# A minibinder against a Halomonas DUF306 protein

The starting design was an 88-residue minibinder that laid its second and third helices against the target, a DUF306 domain-containing protein from Halomonas. All structures and changes in binding described here were computed, not measured.

Target sequence: MKTGNNTMKSKWLKIGLISLSILVAGCHTYSVGHTSDLPDEPLTNTYWKLVTLGDNLVTTAENLREAHMVLHTDNARLAGSTGCNSFTGRYQAEGKYLTFGQVATTKMACAATQMRNEQKMLSTFKQVAKWRIKGSTLLLEDTNGKPLAELEAVHLY

Starting design: MTLEEAKEEAREFIREYIEIAKERGLSLEEKIEFRKRLNEMEEVLRRLFREAKRQGKDVEEEYLDFLVEIDIGQVEVFSAVGLVEQVN

Co-folded model of the target and the binder:
């Protein structure tokens, strides 16, 4: 363990020093914001967890699916869950514009809170006209750019 | 059970219920049972996908495609009406 491992430790030390040099060379502390921003998630083929509808936080009921949507590129399919029912539909996206077509749901009853959240989510979909993404956050907006919903990208972990 | 076997089991389960729903419709009890069983299958699938990713496999797109497929299938089961019901 003494002399036989010196080569491995030397390799680790060299790698560590190179990493530190890169960090120091990136010491444009006056520009930290440039390097800390994560790339924007794509609008399509992303799992978007619903966080906010209007001013209200959305919570997930025990033993129910979280409210979410996917804008799937195959056949421009909108799919997801309201937190009560599953839904499907279609979407159109062009530049900053996004519209949802009619949505079909599984139409099961849930507790009053989940039913109200579902109604609000589906009503919101009818108003969506625009979108914006910053990092892992998606904002859905009406025709005037007023925020209607906030969603967060979730990846398989 | 393998990931591929679990995916096929869920697909077959959905296909079976689509056929029943198209032929005669589903009772409320059958819809509740379908949803319960499918949720259990999704939990198993989620664990298998997570395990595959932890092993370094690139399965994120496949997982998302499968979730969409499940949602489409569920809505099809619940949107189907038996031929007798559609006539009325």
């Amino acid at each position: 363990m003494k002399t036989g491992n010196n080569t491995m430790k030397s390799k680790w030390l060299k790698i560590g020093l190179i990493s530190l040099s890169i960090l120091v060379a990136g010491c444009h502390t006056y520009s930290v914001g440039h390097t800390s921003d994560l790339p924007d998630e794509p609008l399509t083929n992303t799992y978007w967890k619903l966080v906010t509808l209007g001013d209200n936080l959305v919570t997930t009921a025990e033993n129910l699916r979280e409210a979410h949507m996917v804008l799937h590129t195959d056949n421009a399919r909108l799919a997801g869950s309201t937190g009560c029912n599953s839904f499907t539909g279609r979407y159109q996206a062009e530049g900053k514009y996004l519209t949802f077509g009619q949505v079909a749901t599984t139409k099961m009853a849930c507790a009053a809170t989940q039913m109200r959240n579902e109604q609000k989510m589906l009503s919101t979909f009818k108003q969506v006209a625009k979108w914006r993404i910053k990092g892992s956050t998606l904002l859905l907006e009406d025709t005037n750019g007023k925020p209607l919903a906030e969603l967060e990208a979730v990846h398989l972990y | 059970m393998t990931l591929e076997e679990a995916k096929e089991e869920a697909r077959e389960f959905i296909r079976e219920y689509i056929e029943i729903a198209k032929e005669r419709g589903l009772s409320l009890e059958e819809k509740i049972e379908f949803r319960k069983r499918l949720n259990e299958m999704e939990e198993v699938l989620r664990r298998l996908f997570r395990e595959a990713k932890r092993q370094g496999k690139d399965v994120e797109e496949e997982y998302l495609d499968f979730l969409v497929e499940i949602d489409i299938g569920q809505v099809e089961v619940f949107s189907a009406v038996g031929l007798v019901e559609q006539v009325n």

Helix 3 supplied most of the contacts, setting the nonpolar side chains of L64, L67, V68, I72, V75 and F78 along the target's strands and adjoining loops. Binder residues E42 and D71 both formed salt bridges with target R65, while F49, R50, K53, E60 and Y63 of the binder gathered around target L156.

## L64A

Binder L64, in helix 3, rested against target N45, T46, Y47 and V70. The variant with alanine there showed far poorer predicted binding.

A64 only grazed target N45. The leucine had probably filled the space between that loop and the neighboring strand, which a methyl group could not span. L64 was retained.

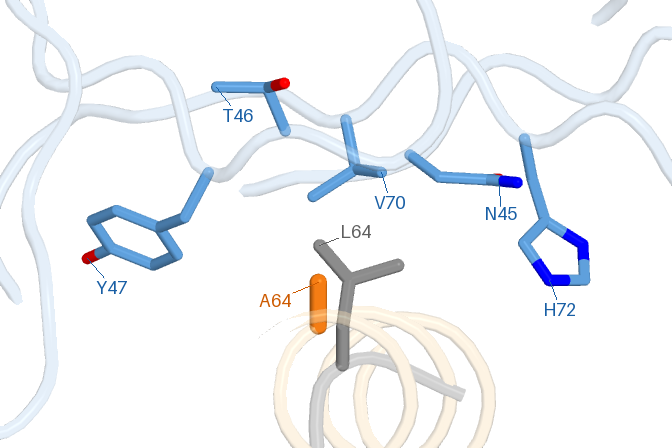
L64A, with the old side chain in gray, the new one in orange, and target N45, T46, Y47, V70 and H72 in blue. Only one of the repeated predictions is pictured each time, with dashes for its possible hydrogen bonds; the text counts only contacts that most of the models share.

## V68A/F78H

Two helix 3 residues changed together: V68, which touched target V70, H72 and A79, and F78, which lay on target T106 and M108. The variant was predicted to be about as good a binder as the baseline.

A68 reached only H72, and binder D65 lost its hydrogen bond to that residue. H78 preserved the ring's packing and added a hydrogen bond to the backbone of target K107. Either both edits mattered little or their effects offset each other. Neither was kept.

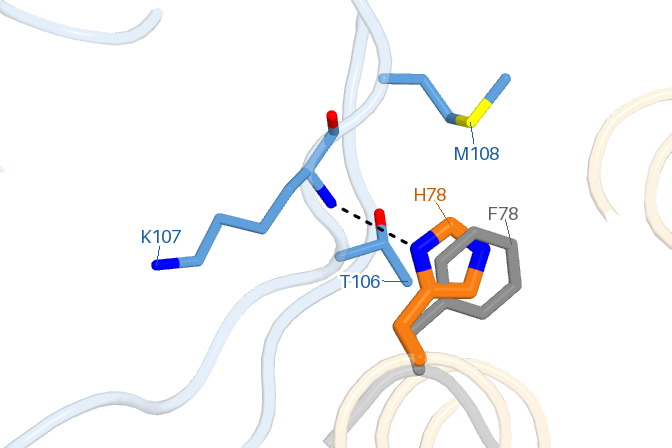
F78H beside target T106, K107 and M108.

## E43K/Y63A

Binder E43, in helix 2, had no persistent contact with the target, whereas Y63, in helix 3, leaned on target L156. In the predictions, E43K/Y63A appeared to improve binding, and it became the baseline.

K43 also lacked a regular partner, and A63 still touched L156. Nearby, binder R46 gained a hydrogen bond to target Y47, and binder E60 and L67 met target Y157 and L156, respectively. Several helix 2 contacts with L156 disappeared. Removing the ring may have let the helices settle differently, but the charge reversal could also have contributed.

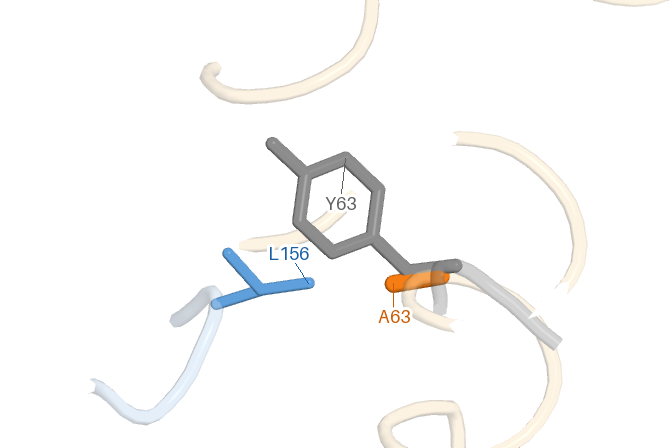
Y63A next to target L156.

## N88V

The binder's last residue, N88, belonged to a short strand and lay against target Q102, with which it shared a hydrogen bond. After N88V, the binder showed a predicted gain in affinity over the baseline, and the edit was carried forward.

V88 made backbone hydrogen bonds with target Q102 and V103, and its side chain nestled against target V103, F125 and K126. Binder V87 also came to rest on V103. Valine is branched close to the backbone and favors extended conformations, so it plausibly both supported strand pairing and covered a nonpolar patch.

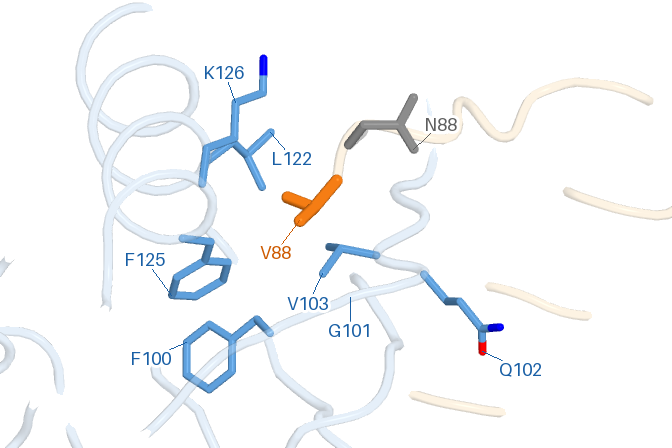
N88V among target F100, G101, Q102, V103, L122, F125 and K126.

## Q86E

In the same binder strand, Q86 only brushed target Q102, V103 and A104. With glutamate in its place, the binder was expected to bind about as before.

E86 stayed in faint contact with V103 and A104. The side chain probably engaged the target too little for a new charge to matter, and the baseline stood.

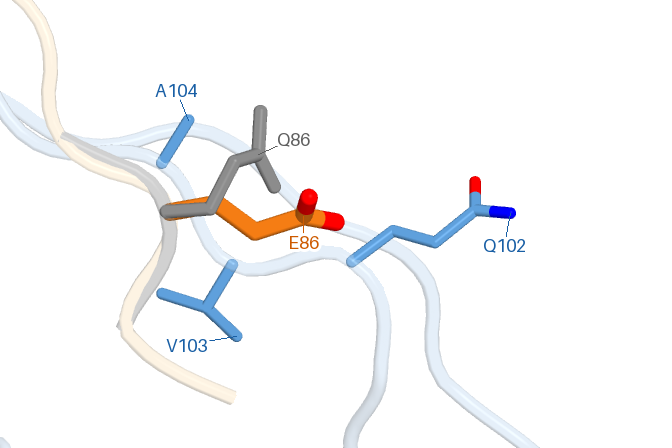
Q86E near target Q102, V103 and A104.

## A63K

Binder A63, which touched target L156, was lengthened to lysine. The A63K variant showed essentially unchanged predicted binding.

K63 also lay against L156. Binder F49 regained its packing there, and binder K53 and E60 formed hydrogen bonds to the L156 backbone, without evident benefit. Position 63 seemed to accept a small side chain or a long, flexible one equally well. Alanine stayed.

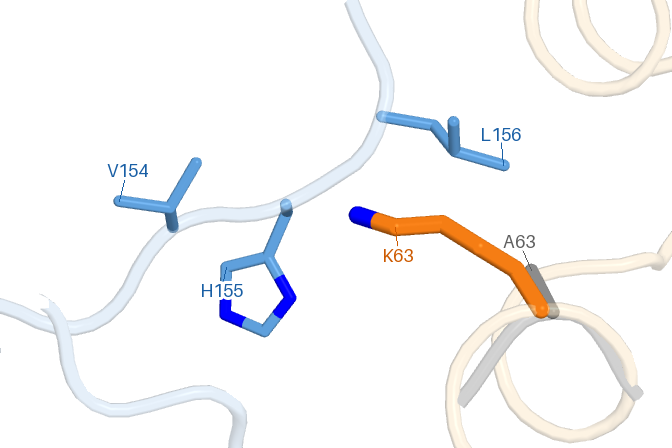
A63K alongside target V154, H155 and L156.

## I72D

Binder I72, in helix 3, was seated against target R77 and T88. The I72D variant was predicted to be a far worse binder than the baseline.

D72 formed a salt bridge with R77, but the isoleucine's packing was gone, and binder L64 lost touch with target T46. An ion pair probably could not repay both the lost nonpolar contact and the cost of drawing a carboxylate out of water. Arginine offers a hydrocarbon stem as well as a charge, so it need not call for an acidic partner. The edit was dropped.

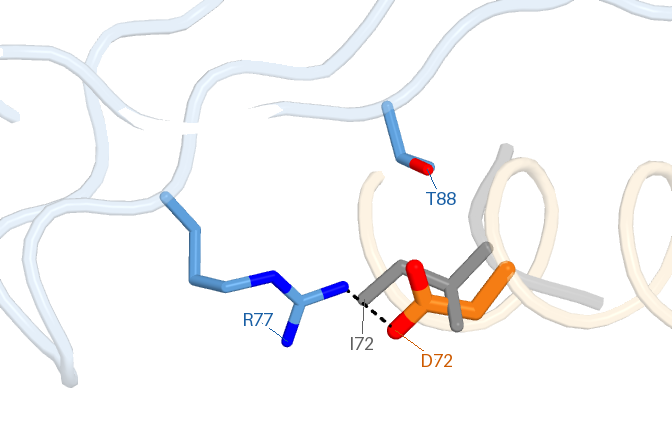
I72D with target R77 and T88.

## D71S

In the baseline, binder D71 formed a salt bridge with target R65, hydrogen-bonded to target H68 and the G80 backbone, and sat close against G80. D71S appeared to improve computed binding and entered the baseline.

S71 kept both interactions with G80 and held R65 through a hydrogen bond. Binder E42 now packed against R65 and binder R46 against target Y47, while binder R35 bonded to the backbone of target A109. A small, neutral hydroxyl may have satisfied this site at a lower cost in shed water, with E42 still there to balance the arginine's charge.

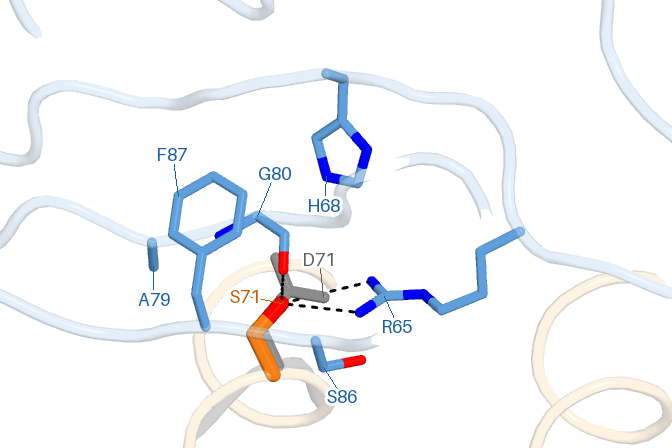
D71S amid target R65, H68, A79, G80, S86 and F87.

## Q86W

Binder Q86, still only skimming target Q102, V103 and A104, was replaced by tryptophan. After the edit, predicted affinity was roughly level with the baseline.

The indole settled on Q102 and A104, and binder V88 reached target G101, but binder V84 parted from target T106. Extra surface at this position apparently bought little, and the edit was not adopted.

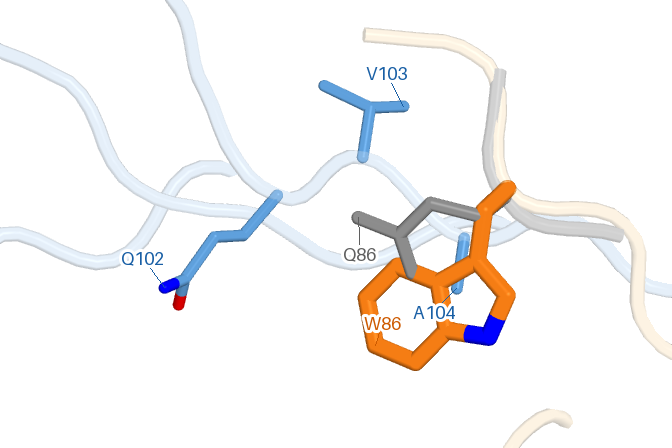
Q86W beside target Q102, V103 and A104.

## Q86E with S71 in place

Glutamate was tried again at binder Q86, with its glancing contacts to target Q102, V103 and A104, now in the baseline containing S71. The variant was modelled as binding about as readily as that baseline.

E86 made the same marginal contacts, and binder A63 slipped off target L156. The result reinforced the picture of a tolerant position, and glutamine remained.

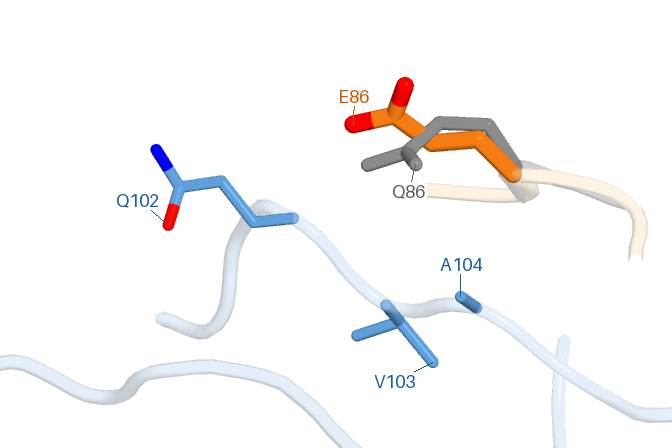
Q86E with target Q102, V103 and A104.

## E85Q

Binder E85 paired its backbone with that of target T105 and lay against target K107. The E85Q variant showed about the same computed binding.

Q85 preserved both interactions. Despite the nearby lysine, the negative charge seemed dispensable, perhaps because this residue worked mainly through its backbone and shape. The baseline was left as it was.

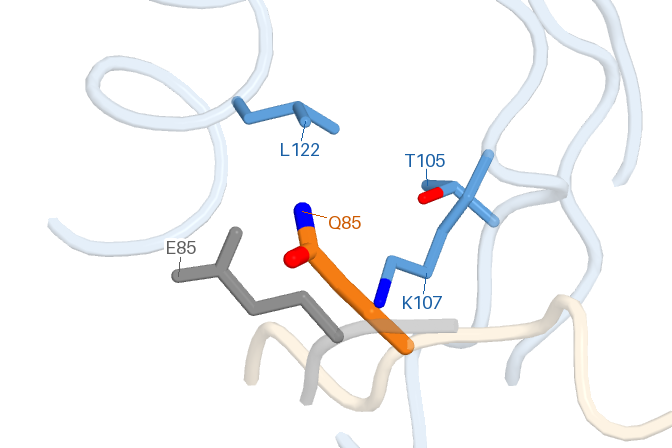
E85Q near target T105, K107 and L122.

## S71Y

Binder S71, hydrogen-bonded to target R65 and the G80 backbone, was enlarged to tyrosine. The variant was predicted to be a worse binder than the baseline.

Y71 bonded to target H68 and spread over H68, A79, G80 and S86, but gave up the serine's hydrogen bonds. Helix 2 also shifted its contacts: it gained some with target Y157, while R35 and R46 lost their bonds to target A109 and Y47, and E42 its packing on R65. The ring was probably too bulky to fit without disturbing its neighbors. Serine was retained.

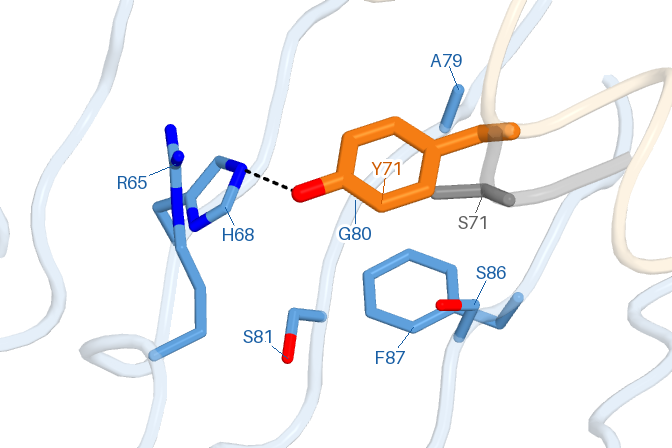
S71Y among target R65, H68, A79, G80, S81, S86 and F87.

## S71Y/F78Q

The same replacement of binder S71, beside target R65 and G80, was combined with glutamine at F78, whose ring covered target T106 and M108. The pair appeared to impair predicted binding severely and was discarded.

Y71 packed as in the single variant and now bonded to R65 as well as H68. Q78 touched only T106, and binder K31 also lost M108. Because the setback exceeded that of S71Y alone, uncovering the methionine likely added to the harm. Histidine, a flat ring like phenylalanine, had earlier kept that contact.

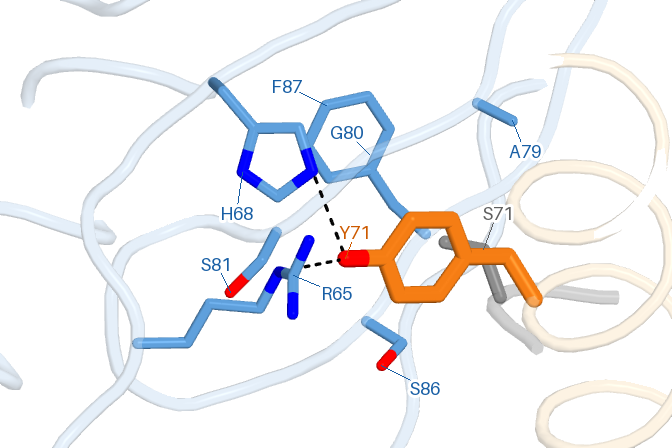
S71Y in the double variant, with target R65, H68, A79, G80, S81, S86 and F87.

## E42R/R50D

Two charges in helix 2 were reversed. E42 had packed against target R65 and formed a salt bridge with it, and R50 had rested on target L156 and Y157. After E42R/R50D, the binder showed a large predicted loss in affinity.

R42 placed a positive charge beside R65, D50 scarcely reached L156 and Y157, and binder R46 let go of target Y47. Repulsion and lost packing were both plausible causes, though their shares could not be separated. Neither edit was kept.

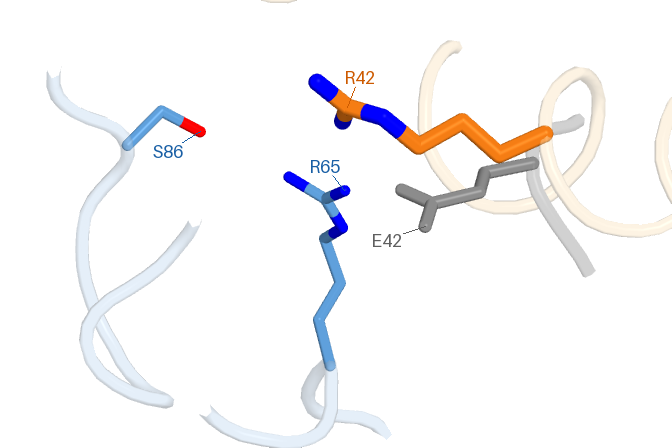
E42R next to target R65 and S86.

## E42D/V88A

Two binder side chains were shortened: E42, the partner of target R65, and V88, which paired with target Q102 and V103 and packed against V103, F125 and K126. So edited, the binder was expected to bind far less readily, and the baseline stood.

D42 kept the salt bridge but not the packing, and binder S71 lost its hydrogen bond to R65. A88 lost its backbone pairing and merely grazed Q102 and K126. A frayed strand end, a looser hold on R65, or both could have been responsible.

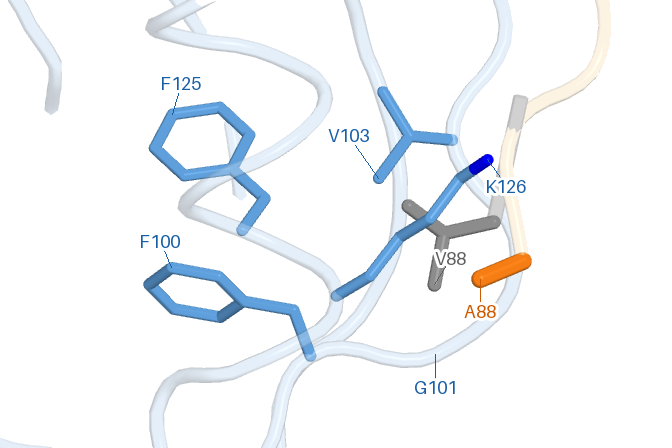
V88A with target F100, G101, V103, F125 and K126.

## E43K/Y63A/D71S/N88V

The best design carried these four edits. It was predicted to bind far better than the starting design, and its interface was modelled with confidence.

Final design: MTLEEAKEEAREFIREYIEIAKERGLSLEEKIEFRKRLNEMEKVLRRLFREAKRQGKDVEEEALDFLVEISIGQVEVFSAVGLVEQVV

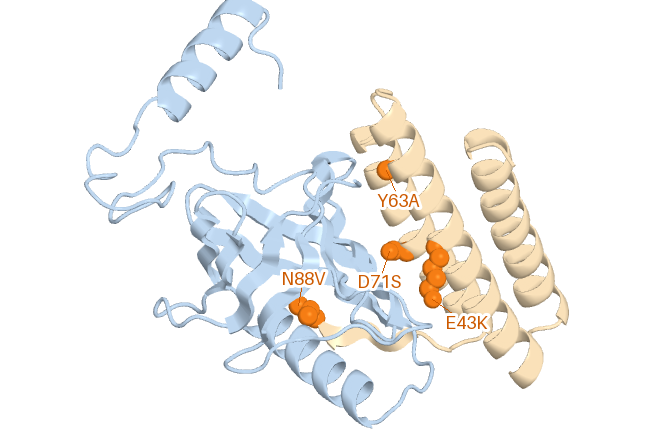
The whole final complex, with the target in pale blue, the binder in pale orange, and the side chains changed by E43K/Y63A/D71S/N88V as orange spheres.

## What the target wants from a binder

The predictions favored a nonpolar face on helix 3, with leucine at 64 against target Y47 and V70, isoleucine at 72 against target R77 and T88, and probably a ring at 78 over target M108. They also favored a terminal strand paired with the target's backbone around V103 and T105, ending in valine at 88 beside target F125. Around target R65, the preferred arrangement was a small, neutral serine at 71 with glutamate at 42, although position 42 was only ever changed alongside another.

Binder positions 63, 85 and 86 allowed some latitude, and added contacts did not reliably raise predicted affinity. The changes to avoid were truncation at 64, a carboxylate at 72 and a bulky ring at 71, together with the paired charge reversals at 42 and 50 and the joint shortening of 42 and 88.